# Antibody recognition of a Nitrospinota domain protein

The target was a nitrile hydratase alpha/thiocyanate hydrolase gamma domain-containing protein from Nitrospinota.

Target sequence: MEKMEVAQEPEEVVVDPKKVELEKQWKAIVVKAVTNDDYKRELVEDPIKKMTEEGLPLPEGVDFRKTGKDLDVRVQLIPPAQASEELKTYIRWLALRLEMIHEFGQNHQKVGLISAAPGEDEDV

Starting antibody Fv, numbered sequentially along VH and VL: VH: QVQLVQSGSELKKPGASVKVSCKASGYDITDASIHWVRQAPGQGLEWMGWIMAFIGLPTYADDFKGRFVFSLDTSVSTAYLQISSLKAEDTAVYYCARSLPGSDYLDYWGQGTLVTVSS VL: DIVMTQSPLSLPVTPGEPASISCKSSQSLDSGDPEYIRLAWYLQKPGQSPQLLIYWASNRASGVPDRFSGSGSGTDFTLKISRVEAEDVGVYYCKQSRYPIAFGQGTKLEIK

In silico complex, binder last:
């Protein structure tokens, strides 16, 4: 079984602990999606619900618009009229991950199936 | 300022291997996907596949399943294309190009790497 | 797989005159969002890597002159250059972004 490669971290610069926790949470979601087809489907079909369950909820005042269905669901975040710079930064971070989730669902090749031929995990 | 800088040209014999690098700067390489595009001499552009943002798993176009391997080393912000068992028809310029998630276009391109395979 | 067909494959143009390049796909490139059409145009100038011109069928990339315009939806797309300049020579490619991704054959624009 091939495990997702974990790069060795270089010498650390002073980092924001909140950002470190967000990246850890996101990485955990990705690992689950790569290794579990049911989880992947749930994530792609309703990313707001699944990310909320994983501890990454929409902040208060942020709304969203969902279009599409099945594996072609797309989510556009709608920020509040007034947002702090911190909230804007989080919205951008989350929006990028929502687009990554959409792209993951658009690839009809199966990612994370553990019985795939060496060098290609797309078809099992 | 986003930049993709590829390794220099390569002259190889049939049966050898080559590894082309594509170093990204000006952004976090895990925030975007890297595509590989081949252009044989005098020919058009041919999409080879990509390595998806953050997930880091490759997807290959059908003609490139087998001897072609995409990889990513985030510690040095570099994507790689490795070609094994080189054939004369592998002679081409190989480009890396970036796409942001959700964009569906290749906004920045490397300068290309010429790989020449001859006996 | 989606086949992309460009025409013409060779396009000699006198400077100052307009140019028009067609790109047709074997399947629709529309999405569930009408703003988001899975078609882009690239220019490869002689000796250079390709550069993005138009994304989502009609949006000019940053730094691209307004003499370039893209249009179309569904399966039929057009790139227009209102007044060709010498620096516009090169090969123009359309690209569709449904999987697997594919480029058109290219249209070589040259000065006659």

All structures and binding outcomes described here were computed, not measured.

## Step 1: VH Met52Phe

The swap VH Met52Phe ranked far worse than the starting design, which remained the template. In CDR-H2, methionine had rested against target Phe104, whereas the variant had no reliable binding pose. A rigid ring may have fitted this spot less easily than a flexible chain.

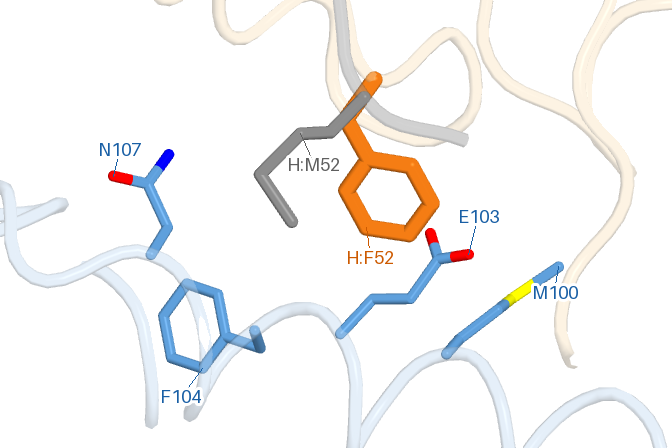
VH Met52Phe overlaid on the template pose near target Met100, Glu103, Phe104 and Asn107, with the old side chain gray, the new one orange and the target's residues blue. Dashes in these pictures mark polar contacts in a single prediction; the description keeps to bonds found in a majority of the models.

## Step 2: VH Pro101Tyr

VH Pro101Tyr was expected to enhance affinity and was carried forward. The CDR-H3 proline had lain against Leu96, Glu99 and Met100 of a target helix. Tyrosine gave up Leu96 but reached Glu103, and its broad ring plausibly covered the helix well.

As the pose shifted, VH Met52 gained target Met100 and VL Asp33 met target Thr67. In exchange, VH Asp31 lost its salt bridge to target Arg97, and VH Trp50 and Ala53 lost their packing.

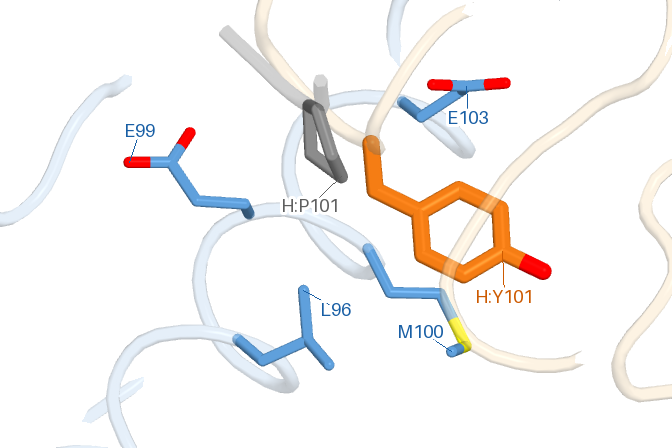
VH Pro101Tyr beside target Leu96, Glu99, Met100 and Glu103.

## Step 3: VL Gly32Tyr

With VL Gly32Tyr, the design scored far below the template. The CDR-L1 glycine had only grazed target Thr67, Gly68 and Asp72, and no dependable pose emerged with tyrosine. The loop may have needed glycine's small size or backbone freedom.

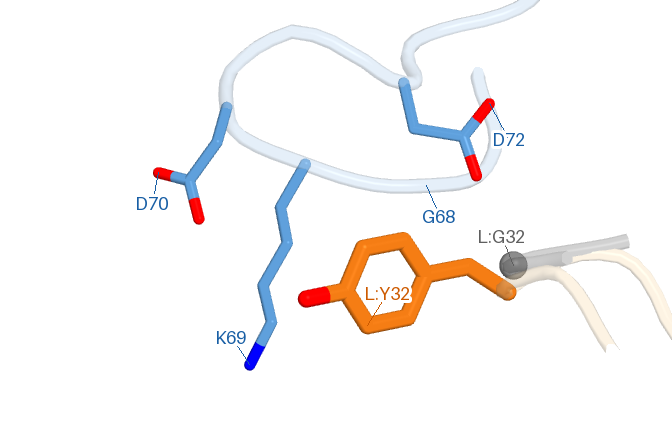
VL Gly32Tyr overlaid on the template pose near target Gly68, Lys69, Asp70 and Asp72.

## Step 4: VH Gly102Arg/Asp104His and VL Ser31Gly

Together, VH Gly102Arg/Asp104His and VL Ser31Gly were expected to reduce affinity sharply. Both CDR-H3 residues had engaged target Arg74, Gly102 through a backbone hydrogen bond and Asp104 through a salt bridge, while VL Ser31 had brushed target Asp72. The variant could not be placed confidently. Adding positive charge and removing negative charge beside an arginine was a plausible cause, though no swap was isolated.

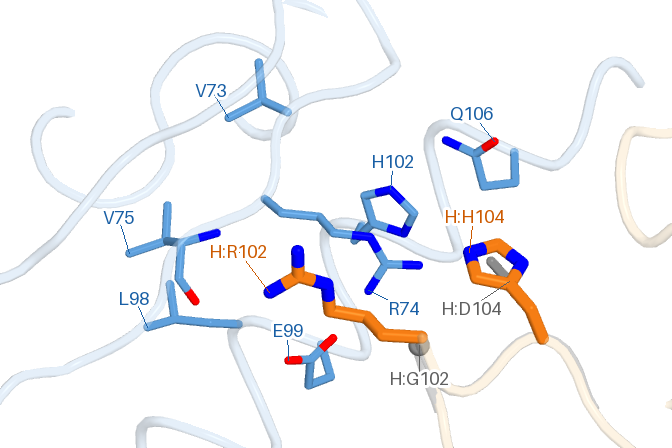
VH Gly102Arg/Asp104His overlaid on the template pose near target Arg74, Glu99, His102 and Gln106.

## Step 5: VH Pro58Thr and VL Gly32Met/Arg38Gln

The combination of VH Pro58Thr and VL Gly32Met/Arg38Gln ranked far worse. VH Pro58 and VL Gly32 had been marginal contacts, but VL Arg38 had formed a salt bridge with target Asp72 and a hydrogen bond with target Gln106. Neutral glutamine could not supply that charge pairing, and the glycine had again been enlarged. With no trustworthy pose, these explanations remained tentative.

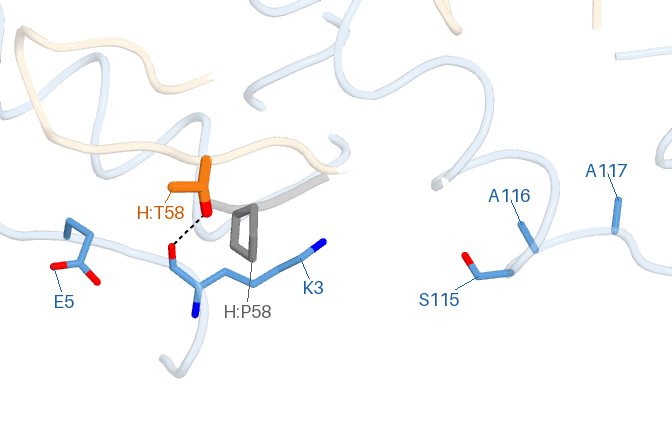
VH Pro58Thr near target Lys3, Glu5, Ser115, Ala116 and Ala117.

## Step 6: VH Met52Phe/Leu100Tyr/Tyr101Thr/Asp104Glu

VH Met52Phe/Leu100Tyr/Tyr101Thr/Asp104Glu scored below the template. In a shifted pose, VH Phe52 kept target Met100 and Phe104 but lost Glu103. VH Thr101 traded target Glu103 for Leu96, which the new VH Tyr100 also reached. VH Glu104, despite keeping the negative charge, no longer formed the salt bridge to target Arg74.

VL Tyr36 gained a hydrogen bond to that arginine, while VL Asp33 left target Thr67. The losses apparently outweighed the gains.

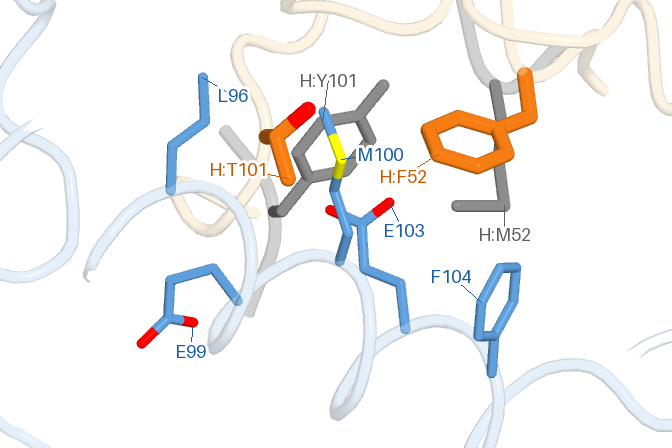
VH Met52Phe/Tyr101Thr beside target Leu96, Glu99, Met100, Glu103 and Phe104.

## Step 7: VH Leu100Ile/Gly102Arg and VL Tyr36His

A large reduction in affinity was expected from VH Leu100Ile/Gly102Arg with VL Tyr36His. VH Leu100 had scarcely met target Val6, whereas VH Gly102 and VL Tyr36 had both contacted target Arg74. No convincing pose was found. As in step 4, an arginine at VH 102 might have crowded or repelled the target's arginine, although the other swaps could have contributed.

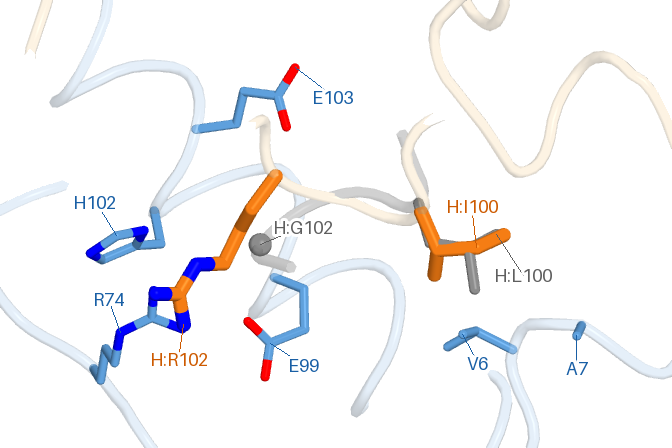
VH Leu100Ile/Gly102Arg overlaid on the template pose near target Val6, Arg74, Glu99 and Glu103.

## Step 8: VH Phe54Trp

On its own, VH Phe54Trp ranked far worse. At this CDR-H2 position, tryptophan packed against the same hydrophobic target residues as phenylalanine had: Trp26, Val30 and Met100. The pose moved, and VH Met52 lost target Met100. The larger ring thus found no new partner in this setting, but the contacts did not explain so large a drop.

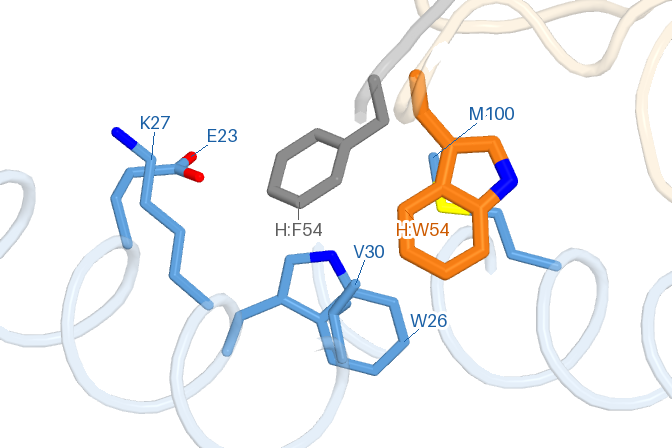
VH Phe54Trp beside target Glu23, Trp26, Lys27, Val30 and Met100.

## Step 9: VH Tyr27Arg/Tyr101Arg and VL Tyr36Thr

The variant carrying VH Tyr27Arg/Tyr101Arg and VL Tyr36Thr scored far below the template. VH Tyr27, in CDR-H1, had made no lasting contact. VH Tyr101, however, had covered target Glu99, Met100 and Glu103, and VL Tyr36 had leaned on target Arg74. The variant's pose was uncertain. Although arginine might seem suited to the nearby glutamates, losing both packing rings may have mattered more.

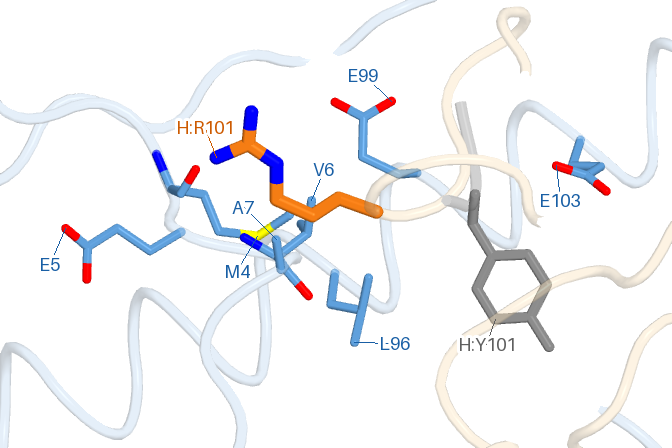
VH Tyr101Arg overlaid on the template pose near target Val6, Leu96, Glu99 and Glu103.

## Step 10: VH Phe54Trp/Pro58Ala and VL Tyr36Arg

VH Phe54Trp/Pro58Ala with VL Tyr36Arg ranked better, and all three swaps entered the template. This time VH Trp54 reached target Phe104 as well as Trp26, Val30 and Met100, while VH Ala58 stayed peripheral. VL Arg36 formed a salt bridge with target Glu99, though it also lay near the like-charged Arg74.

In the new pose, VH Trp50 regained target Glu103 and VH Ile55 reached target Val34, while VH Met52 lost target Met100 and VL Asp33 lost target Thr67. The contrast with step 8 suggested that tryptophan's value depended on its companion swaps, perhaps through their effect on the pose.

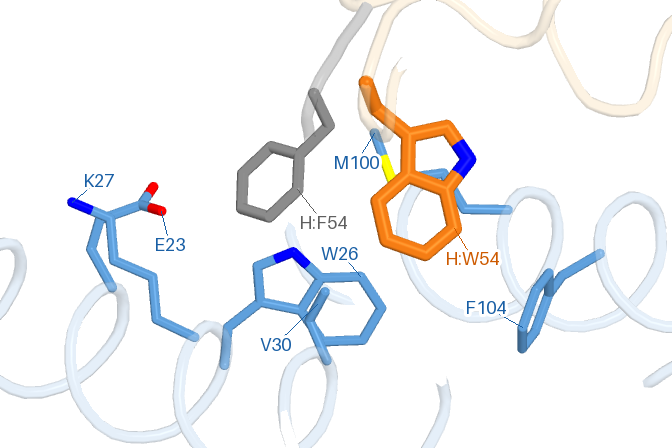
VH Phe54Trp beside target Trp26, Lys27, Val30, Met100 and Phe104.

## Step 11: VH Ile55His/Ala58Asn/Gly102Tyr

VH Ile55His/Ala58Asn/Gly102Tyr was expected to reduce affinity greatly. VH Ile55 had sat against target Val30, Val34 and Phe104, a nonpolar patch probably ill suited to histidine. VH Ala58 had only skimmed target Gln109, and VH Gly102 had hydrogen-bonded to target Arg74. No credible pose resulted. Since tyrosine is uncharged, bulk was a possible common factor among the replacements of that glycine.

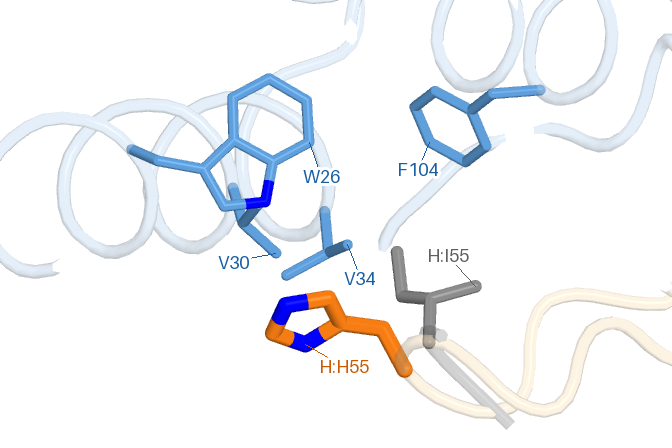
VH Ile55His overlaid on the template pose near target Trp26, Val30, Val34 and Phe104.

## Step 12: VH Met52Leu/Trp54Phe/Tyr101Pro/Asp104Tyr

The swaps VH Met52Leu/Trp54Phe/Tyr101Pro/Asp104Tyr scored far below the template. VH Leu52 hardly reached target Phe104, and VH Phe54 gained target Lys27 but lost Met100 and Phe104. VH Pro101 gave up target Glu103. VH Tyr104 replaced the salt bridge with hydrogen bonds to target Arg74 and His102.

The shifted pose restored the pairing of VH Asp31 with target Arg97 and brought the VH Gly102 backbone to target Glu103, but VH Ser33 and Trp50 lost contacts. Thinner hydrophobic packing by CDR-H2 was one likely contributor to the result.

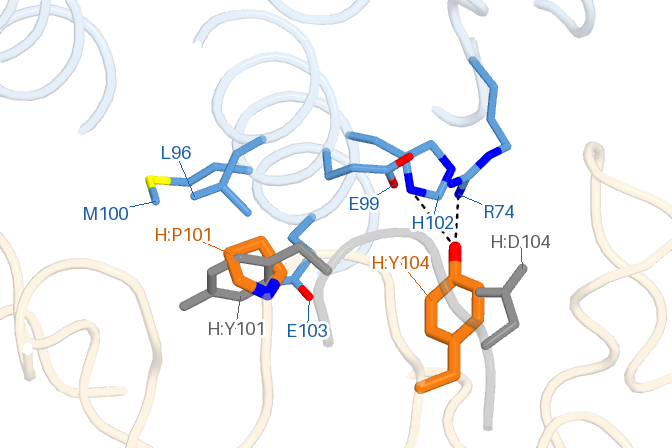
VH Tyr101Pro/Asp104Tyr beside target Arg74, Leu96, Glu99, Met100, His102 and Glu103.

## Step 13: VH Ile29Phe/Ala53Val/Tyr101Pro and VL Ser31Thr

Enhanced affinity was expected for VH Ile29Phe/Ala53Val/Tyr101Pro with VL Ser31Thr, and this design became the template. VH Phe29 and Val53, like their predecessors, made no stable target contact, and VL Thr31 lost serine's backbone hydrogen bond to target Thr67. VH Pro101 packed against target Leu96, Glu99 and Met100, but not Glu103.

As in step 12, proline's return coincided with a shifted pose in which VH Asp31 paired with target Arg97 and VH Gly102 bonded to target Glu103. Here, however, VH Met52 and Trp54 were retained. The costs included the VH Asp104 salt bridge, the VH Ser33 hydrogen bond and the approach of VH Asp28 to like-charged target Glu23. The contacts did not clearly account for the gain, and no single swap could be credited.

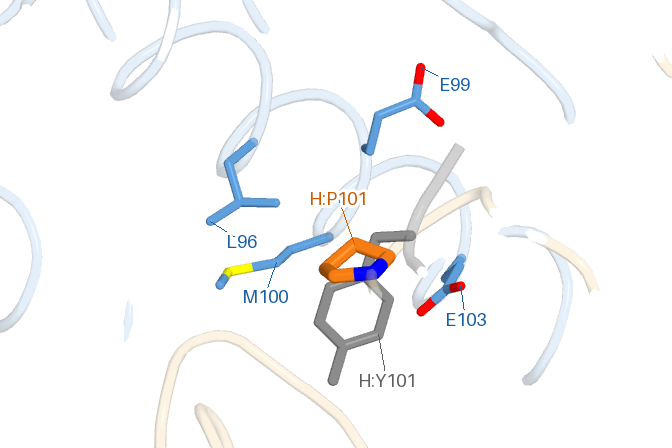
VH Tyr101Pro beside target Leu96, Glu99, Met100 and Glu103.

## Step 14: VH Met52Phe/Thr59Ile and VL Gly32Tyr

VH Met52Phe/Thr59Ile combined with VL Gly32Tyr ranked far worse and yielded no reliable pose. VH Met52 had packed against target Glu103, Phe104 and Asn107, and VH Thr59 had hydrogen-bonded to Asn107, which an isoleucine side chain cannot do. VL Gly32 had no steady contact here. Both aromatic swaps had already scored poorly alone, so the threonine's importance remained unresolved.

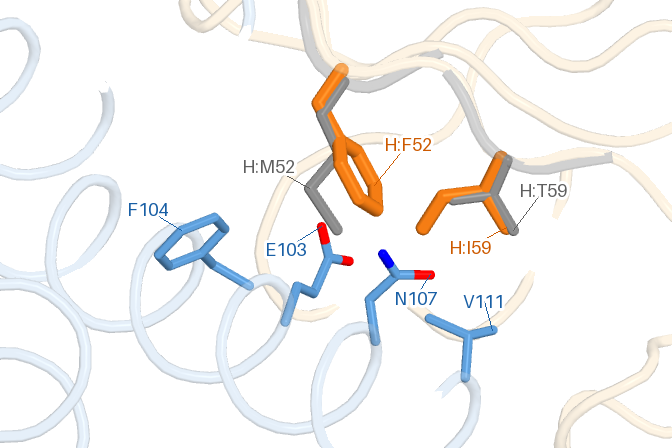
VH Met52Phe/Thr59Ile overlaid on the template pose near target Glu103, Phe104, Asn107 and Val111.

## The resulting design and the target's preferences

The best design came from step 13 and ranked far better than the start, with moderate confidence in its predicted interface. It carried VH Ile29Phe/Ala53Val/Phe54Trp/Pro58Ala and VL Ser31Thr/Tyr36Arg, with VH 101 back at proline.

Final sequence: VH: QVQLVQSGSELKKPGASVKVSCKASGYDFTDASIHWVRQAPGQGLEWMGWIMVWIGLATYADDFKGRFVFSLDTSVSTAYLQISSLKAEDTAVYYCARSLPGSDYLDYWGQGTLVTVSS VL: DIVMTQSPLSLPVTPGEPASISCKSSQSLDTGDPERIRLAWYLQKPGQSPQLLIYWASNRASGVPDRFSGSGSGTDFTLKISRVEAEDVGVYYCKQSRYPIAFGQGTKLEIK

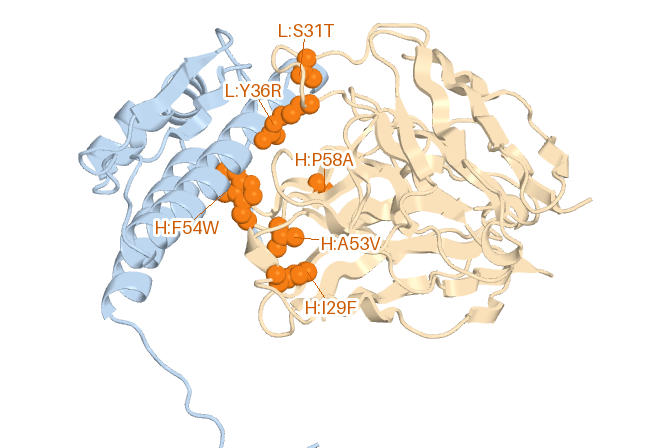
The final complex, with the target pale blue, the binder pale orange and side chains that differ from the start shown as orange spheres.

The predictions favored hydrophobic coverage of the target's helical residues Trp26, Val30, Val34, Met100 and Phe104. CDR-H2 supplied most of it through flexible methionine at VH 52, aliphatic residues at VH 55 and 57, and an aromatic ring at VH 54, where tryptophan succeeded only alongside other swaps. Proline or tyrosine at VH 101, depending on context, covered the helix around target Glu99 and Met100. VH Trp50 packed on target Glu103, and VL Tyr99 on target Lys110 and Val111.

The favored polar contacts were an acid at VH 31 facing target Arg97, a hydroxyl at VH 59 facing target Asn107, and the VH Gly102 backbone facing target Glu103. Charge matching remained imperfect, with VH Asp28, VL Arg36 and VL Arg38 near target Glu23, Arg74 and Lys110, respectively.

The predictions argued against phenylalanine at VH 52 and against enlarging VL Gly32. On evidence from combined swaps only, they also disfavored bulky replacements for VH Gly102 and a polar residue at VH 55.